# Reading a nanobody interface, mutation by mutation

The target was a plasmid stabilization protein from Candidatus Kaiserbacteria, possibly a single domain of it, and the binder was a nanobody (VHH).

Target sequence: MDRNQKFLKRLSNKEFDAVEHILRKILVRDTSSLDIKKLSSYKDVYRVRIGSIRIIFLDTGNHTEVLEISRRSEKTYKDF

Starting design: EVQLVESGGGLVQAGGSLRLSCVASGITGSIIFMAWYRQPPGNERDWVATIFRGGPLSADSVKGRFTVSRDNAKNTLYLQMNSLEPEDTATYYCWDLLTNIWGQGTLVTVSS

Here is the predicted structure of the unmutated complex.
């Protein structure tokens, strides 16, 4: 089972809904209210935070790809 | 291991309809966070639609014409495409957002 799949299975329903809500906003490019930061070490890679949860994603303008979902206390920013 | 296989593509006249299928093997549980993307000839991949636990979300360019749905018993994601236009011509890919696994794609050609 993929690491992101395992992570999502551990979330509460409220946390899952929050992650889903954020992903919906990213896909329709409604991101002005989101805590998003571009990761300067990578091309087109961003981080969004949702409480204790962090999503690392690629966004090239036409393609959005989730690279990692984790809790903010975990080490991240792996090779993408 | 997750594998995704698309089918249902073909040649269709403008105004017509097609239904694409994506059979997902190696997935346990419900189909969620799976998406359709398309790559028009000579262009980048564009997001089409994603199925979430709370229901589907579609790109504005296909809203009202394309419907994504799932059959968890068959591990299959569907894309119903209606009112097809020549600009819908593309290779359509199934994608699992959580594993970043792509299918091989199925070609849809819409003739005027």
């Amino acid at each position: 089972m993929d690491r992101n799949q395992k992570f999502l299975k551990r979330l509460s329903n409220k946390e899952f809904d929050a992650v889903e809500h954020i992903l919906r906003k990213i896909l329709v490019r409604d991101t002005s209210s989101l805590d998003i930061k571009k990761l300067s070490s990578y091309k087109d890679v961003y981080r969004v935070r949702i409480g204790s949860i962090r999503i690392i994603f690629l966004d090239t303008g036409n393609h959005t790809e989730v690279l990692e979902i984790s809790r903010r206390s975990e080490k991240t920013y792996k090779d993408f | 291991e997750v594998q995704l296989v698309e089918s249902g593509g073909g040649l269709v006249q403008a105004g017509g309809s097609l239904r694409l299928s994506c059979v997902a093997s190696g997935i346990t549980g419900s189909i969620i966070f799976m998406a359709w993307y398309r790559q028009p000839p000579g262009n980048e991949r564009d997001w089409v639609a994603t199925i979430f636990r709370g229901g589907p979300l579609s790109a504005d360019s296909v809203k009202g014409r394309f419907t994504v749905s799932r059959d968890n018993a068959k591990n299959t994601l569907y894309l119903q495409m209606n009112s097809l236009e020549p600009e819908d011509t593309a290779t359509y890919y199934c994608w699992d957002l959580l594993t970043n696994i792509w299918g091989q794609g199925t070609l849809v050609t819409v003739s005027s």

Residues are numbered sequentially along each chain, not by an antibody scheme. All structures and outcomes here were computed rather than measured, and real binding may differ.

The starting design lay across a helical face of the target and a neighboring strand. In CDR1, F33 rested against target L8, F16, E20 and L23. CDR2 followed the helix from target N13 to V28, while CDR3 reached from target D2, Q5 and L8 to the strand at T64 to V66. The framework also took part: W47 met target L27, and Y37, E44 and W102 met the target's N62–H63 loop.

Each round mutated the incumbent, the best design so far, and was compared with it. Mutations always refer to the binder.

## Round 1: W95Y and L98R

In CDR3, W95 lay against target T64 and E65, and L98 against target Q5 and L8. The calculation disfavored the pair.

Y95 kept only E65. R98 retained leucine's partners and added a hydrogen bond, involving backbone, with target N4. The smaller ring or the new charge beside hydrophobic L8 may have cost more than that bond returned. The starting design remained the incumbent.

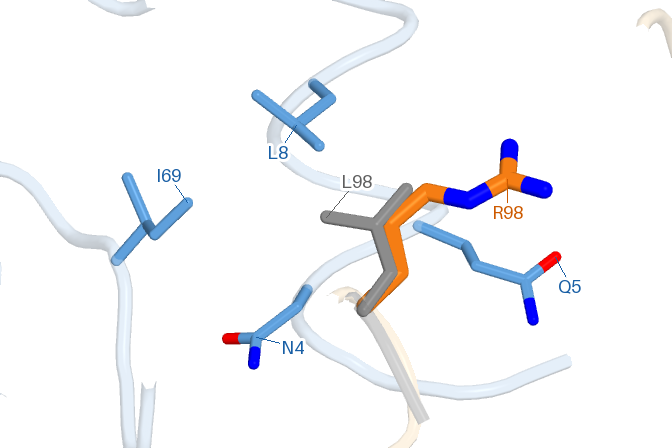
L98R near target N4, Q5, L8 and I69, with the old side chain gray, the new one orange and target residues blue. In every panel, a dashed line is a polar contact in that particular model; a bond that most other predictions lack is treated as absent in the text.

## Round 2: F52L, T99S and N100R

F52 in CDR2 covered target E20, L23, R24 and L27. In CDR3, T99 touched target D2 and N100 touched target E65. This combination was disfavored and set aside.

L52 no longer reached L23 or L27, and S99 only grazed D2, although R100 formed a salt bridge with E65. Lost hydrophobic contact at 52 was a plausible cause, but the three effects could not be separated.

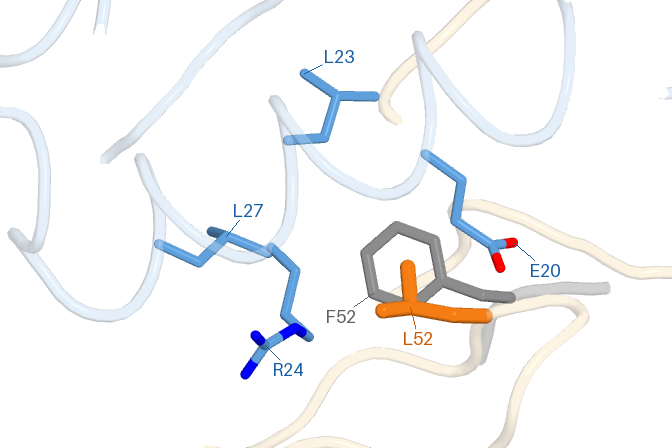
F52L beside target E20, L23, R24 and L27.

## Round 3: R53L

R53 in CDR2 formed a salt bridge with target D17, hydrogen-bonded to N13, leaned on F16 and made a backbone hydrogen bond with E20. Leucine here was strongly disfavored, and the incumbent stood.

No reliable binding pose was predicted. Leucine can supply hydrophobic surface but neither charge nor side-chain hydrogen bonds, so this single mutation suggested that arginine's polar end helped anchor the loop.

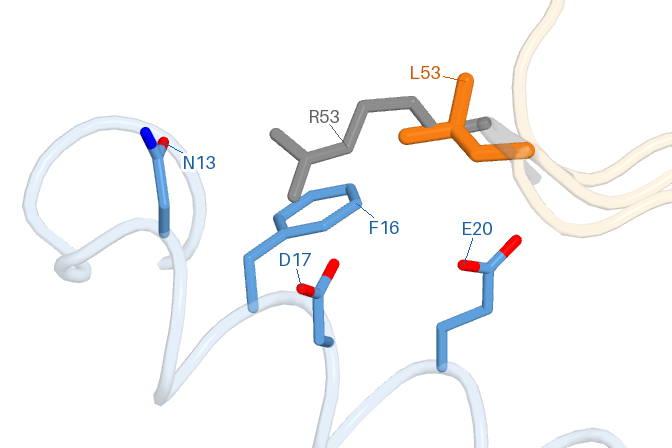
R53L with target N13, F16, D17 and E20.

## Round 4: R53N and L57F

Asparagine replaced R53, the partner of target N13, F16, D17 and E20. Also in CDR2, phenylalanine replaced L57, which touched target R24, L27 and V28. The calculation strongly disfavored the variant, and neither mutation was kept.

The binder could not be placed with confidence. Asparagine is polar but short and neutral, so it could not reproduce the salt bridge. That may have been enough, leaving the effect of F57 unknown.

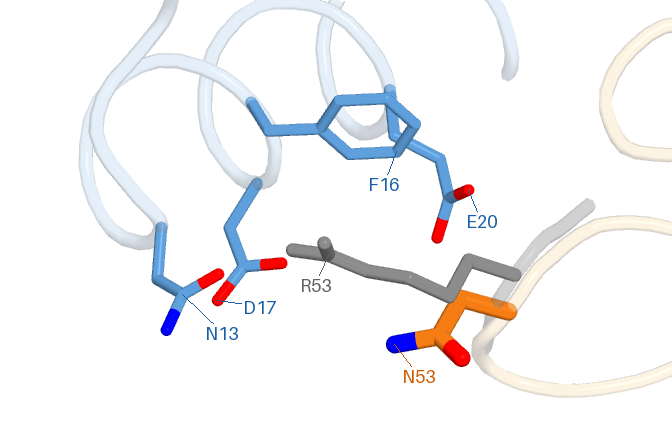
R53N, laid onto the earlier design's pose, with target N13, F16, D17 and E20.

## Round 5: F52Y and L97A

The ring of F52, lying over target E20, L23, R24 and L27, gained a hydroxyl. L97 in CDR3, which touched target V66, was trimmed to alanine. Together they were heavily disfavored and were dropped.

Again no trustworthy pose emerged. A hydroxyl might fit poorly near the target's leucines, and alanine might leave a gap beside V66. Either or both could have been responsible.

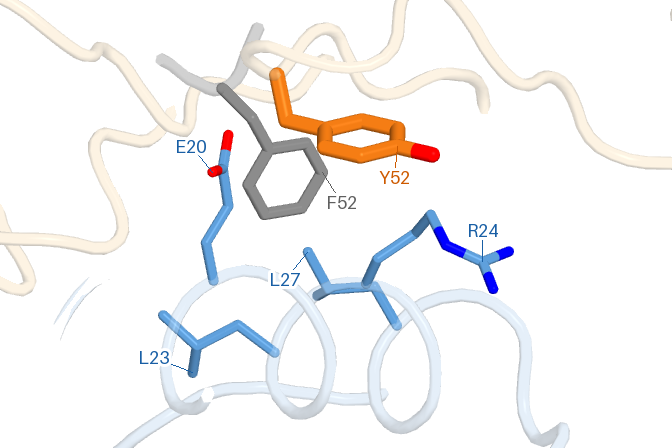
F52Y with target E20, L23, R24 and L27.

## Round 6: L97M and L98I

Two CDR3 leucines changed: L97, against target V66, and L98, against target Q5 and L8. The calculation favored this pair, making it the new incumbent.

M97 kept V66 and also reached target L23, while I98 met N4 and L8. In the framework, E44 drew closer against target N62. Methionine's longer, flexible chain may have helped by spanning hydrophobic residues on the strand and helix, though the credit belongs to the pair.

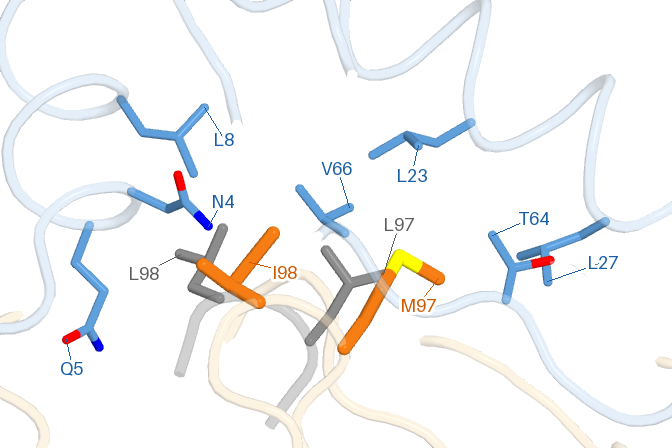
L97M and L98I among target N4, Q5, L8, L23, L27, T64 and V66.

## Round 7: N100R

In the incumbent, N100 of CDR3 touched and hydrogen-bonded to target E65. Arginine was favored by the calculation and carried forward.

R100 formed a salt bridge with E65 and lay along target L67, while E44 eased away from target N62. Arginine probably suited the spot because it offered a positive tip to the glutamate and an aliphatic stem to the leucine. The same mutation had been part of the disfavored set in round 2, so a combination can hide a useful change.

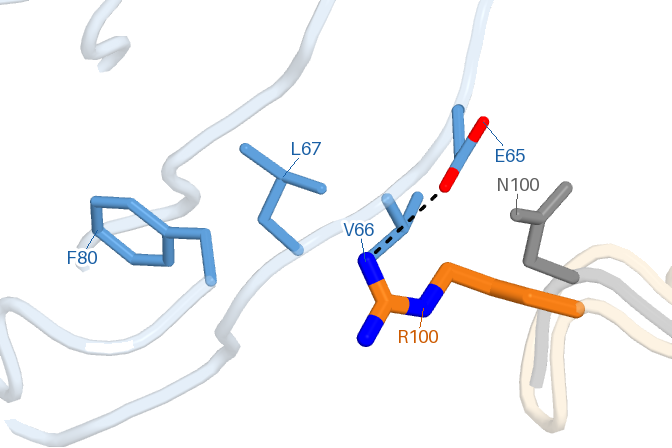
N100R beside target E65, V66, L67 and F80.

## Round 8: R53S, G55Q and R100I

R53 engaged target N13, F16, D17 and E20, G55 in CDR2 made a backbone hydrogen bond with target R24, and R100 engaged target E65 and L67. Replacing all three was strongly disfavored, so the incumbent was unchanged.

The prediction gave no dependable pose. Removing both arginines eliminated the charges that paired with D17 and E65, a likely explanation that left the role of Q55 unresolved.

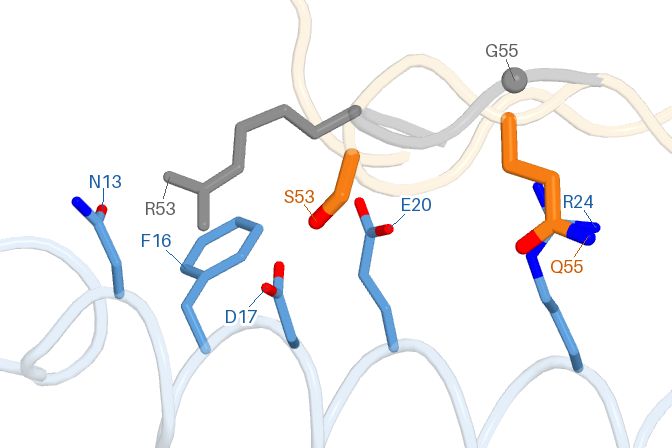
R53S and G55Q, laid onto the earlier design's pose, with target N13, F16, D17, E20 and R24.

## Round 9: L57V, S58G and T99V

In CDR2, L57 touched target R24, L27 and V28, while S58 had no steady partner. T99 in CDR3 only brushed target D2 and Q5. The calculation favored the trio, and all three entered the incumbent.

V99 settled against D2 and Q5, and I98 gained target V66. V57 kept only R24, and G58 still had no lasting contact. Exchanging threonine's hydroxyl for a methyl may have seated CDR3 better, but the contacts did not show whether the CDR2 mutations helped.

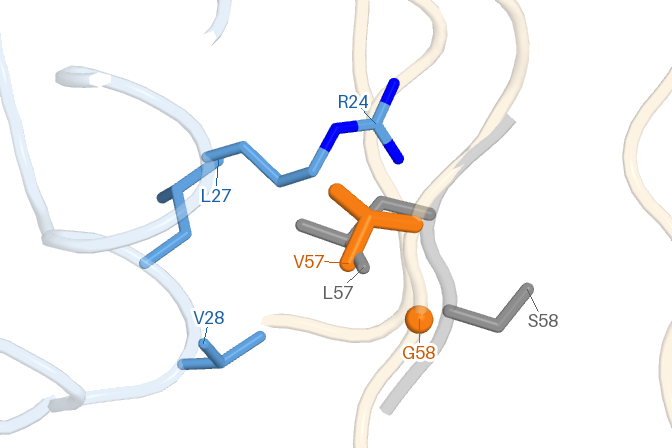
L57V and S58G near target R24, L27 and V28.

## Round 10: F52N

F52, spread across target E20, L23, R24 and L27, became asparagine. This lone change was strongly disfavored and was discarded.

N52 touched only R24. The damage spread: F33 lost target L8 and F16, and W47 lost target L27. New contacts, including a salt bridge from R53 to target E20, did not compensate. The phenyl ring apparently both covered the target's leucines and kept other binder residues in position.

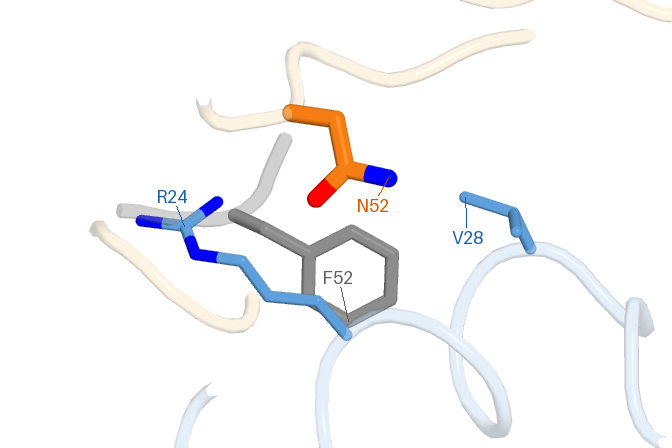
F52N with target R24 and V28, the old binder laid onto the new pose.

## Round 11: I31N, F33P and M97L

In CDR1, I31 had no steady partner, whereas F33 contacted target L8, F16, E20 and L23. M97 spanned target L23 and V66. The calculation disfavored the set, and the incumbent held.

P33 merely skimmed E20, N31 skimmed F16 and E20, and L97 made only faint contact with V66. Both F33 and M97 had covered L23, so the likely cost was a poorly filled hydrophobic patch.

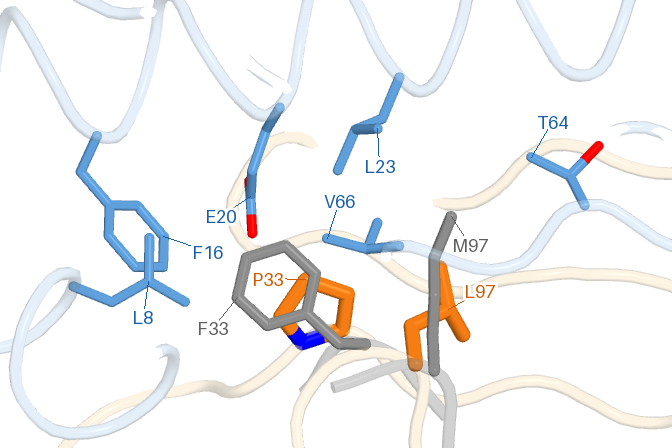
F33P and M97L among target L8, F16, E20, L23, T64 and V66.

## Round 12: G29I, M97L and V99S

G29 in CDR1 made no steady contact, M97 touched target L23 and V66, and V99 touched target D2 and Q5. These replacements were strongly disfavored, and none was retained.

I29 found no partner. L97 lay along target T64 to V66, making a backbone-to-backbone hydrogen bond with V66, but left L23. S99 and I98 both lost Q5, and F33 lost L8. CDR3 may have traded helical contacts for strand contacts, although replacing a loop glycine could also have mattered.

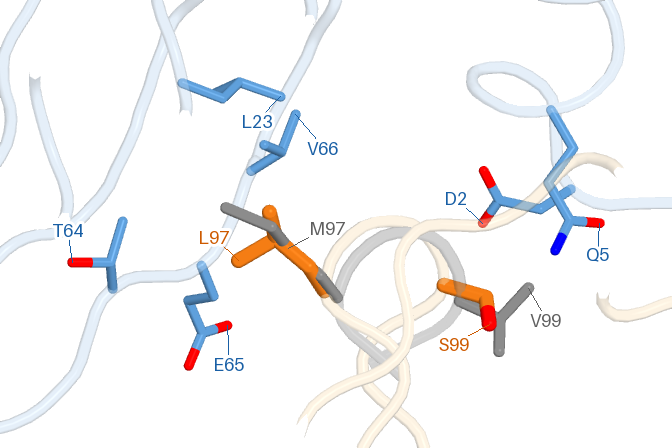
M97L and V99S with target D2, Q5, L23, T64, E65 and V66.

## Round 13: F33V and I98V

Valine replaced both F33, which met target L8, F16, E20 and L23, and I98, which met target N4, Q5, L8 and V66. The calculation came out strongly against the pair, leaving the incumbent in place.

V33 only grazed E20, V98 lost V66, and M97 moved from target L23 to L27. Both new residues were hydrophobic, so the probable shortfall was in size and reach.

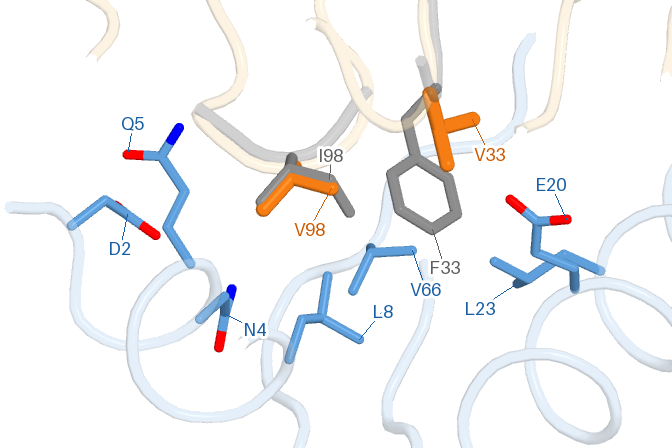
F33V and I98V among target D2, N4, Q5, L8, E20, L23 and V66.

## Round 14: G55N, I98L and R100I

G55 made its backbone hydrogen bond with target R24, I98 touched target N4, Q5, L8 and V66, and R100 paired with target E65 beside L67. The variant was heavily disfavored and went no further.

No convincing pose was found. Isoleucine could not keep the salt bridge, and asparagine may have altered the CDR2 turn. Leucine at 98 had been compatible with the starting pose, making it a less likely sole cause.

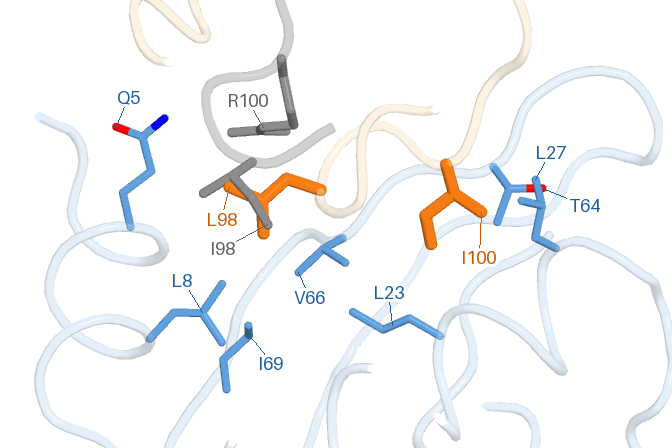
I98L and R100I with target Q5, L8, L23, L27, T64, V66 and I69.

## Round 15: G55N and V57T

Both CDR2 residues faced target R24, G55 through a backbone hydrogen bond and V57 through side-chain contact. The calculation strongly disfavored the two mutations, so the incumbent stayed.

N55 preserved the backbone bond and T57 added a hydrogen bond to R24. Farther away, F33 gained target V19, but M97 lost L23 and V99 lost D2. The local contacts did not explain so large a decline, though a changed loop might have tilted the binder.

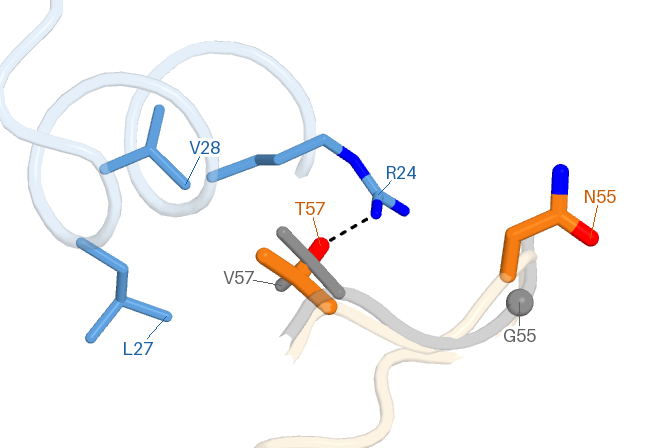
G55N and V57T beside target R24, L27 and V28.

## Round 16: F52K and R53S

F52 covered target E20, L23, R24 and L27, and its neighbor R53 engaged target N13, F16, D17 and E20. This pair was strongly disfavored by the calculation and was not adopted.

The pose shifted. K52 touched only R24, which S53 just brushed. G54 and G55 lost their backbone hydrogen bonds, W47 left target L27, and binder R70 came near the like-charged target R24. Without the ring and the salt bridge, CDR2 apparently lost its register on the helix.

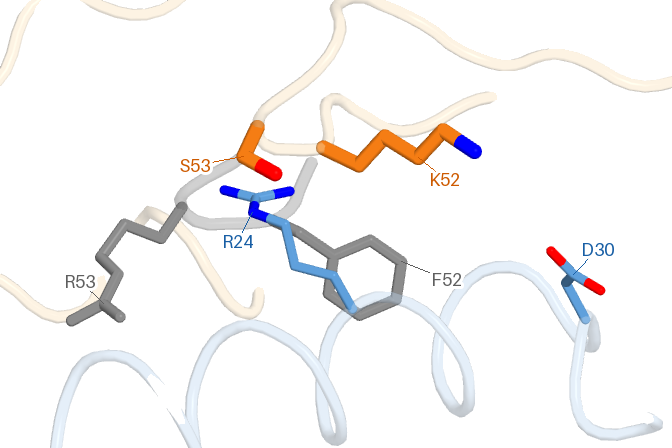
F52K and R53S with target R24 and D30, the old binder laid onto the new pose.

## What this target wants from a binder

The best design overall came from round 9 and carried L57V, S58G, L97M, L98I, T99V and N100R. The calculation strongly favored it over the start and predicted its interface with confidence.

Final design: EVQLVESGGGLVQAGGSLRLSCVASGITGSIIFMAWYRQPPGNERDWVATIFRGGPVGADSVKGRFTVSRDNAKNTLYLQMNSLEPEDTATYYCWDMIVRIWGQGTLVTVSS

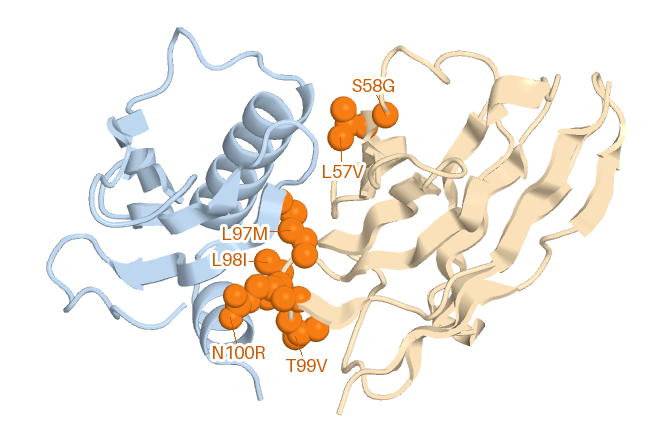
The final complex, with the target pale blue, the binder pale orange and side chains that differ from the start as orange spheres.

The predictions favored large hydrophobic side chains over the target's helical face: phenylalanine at binder position 52 for target L23 and L27, and phenylalanine at 33 for target L8, F16 and L23. They also favored arginines at 53 and 100, paired with target D17 and E65. The evidence was clearest at 52, 53 and 100, where mutations were tested alone.

In CDR3, the favored combination was methionine at 97 linking target L23 and V66, isoleucine at 98 against target L8, and valine at 99 beside target D2 and Q5. Position 57 accommodated valine, and every variant that replaced G55 was disfavored, though always alongside other mutations.

The predictions argued against shrinking the phenylalanines, removing either arginine's charge, or accepting an extra hydrogen bond at the expense of hydrophobic contact around target L8 and L23.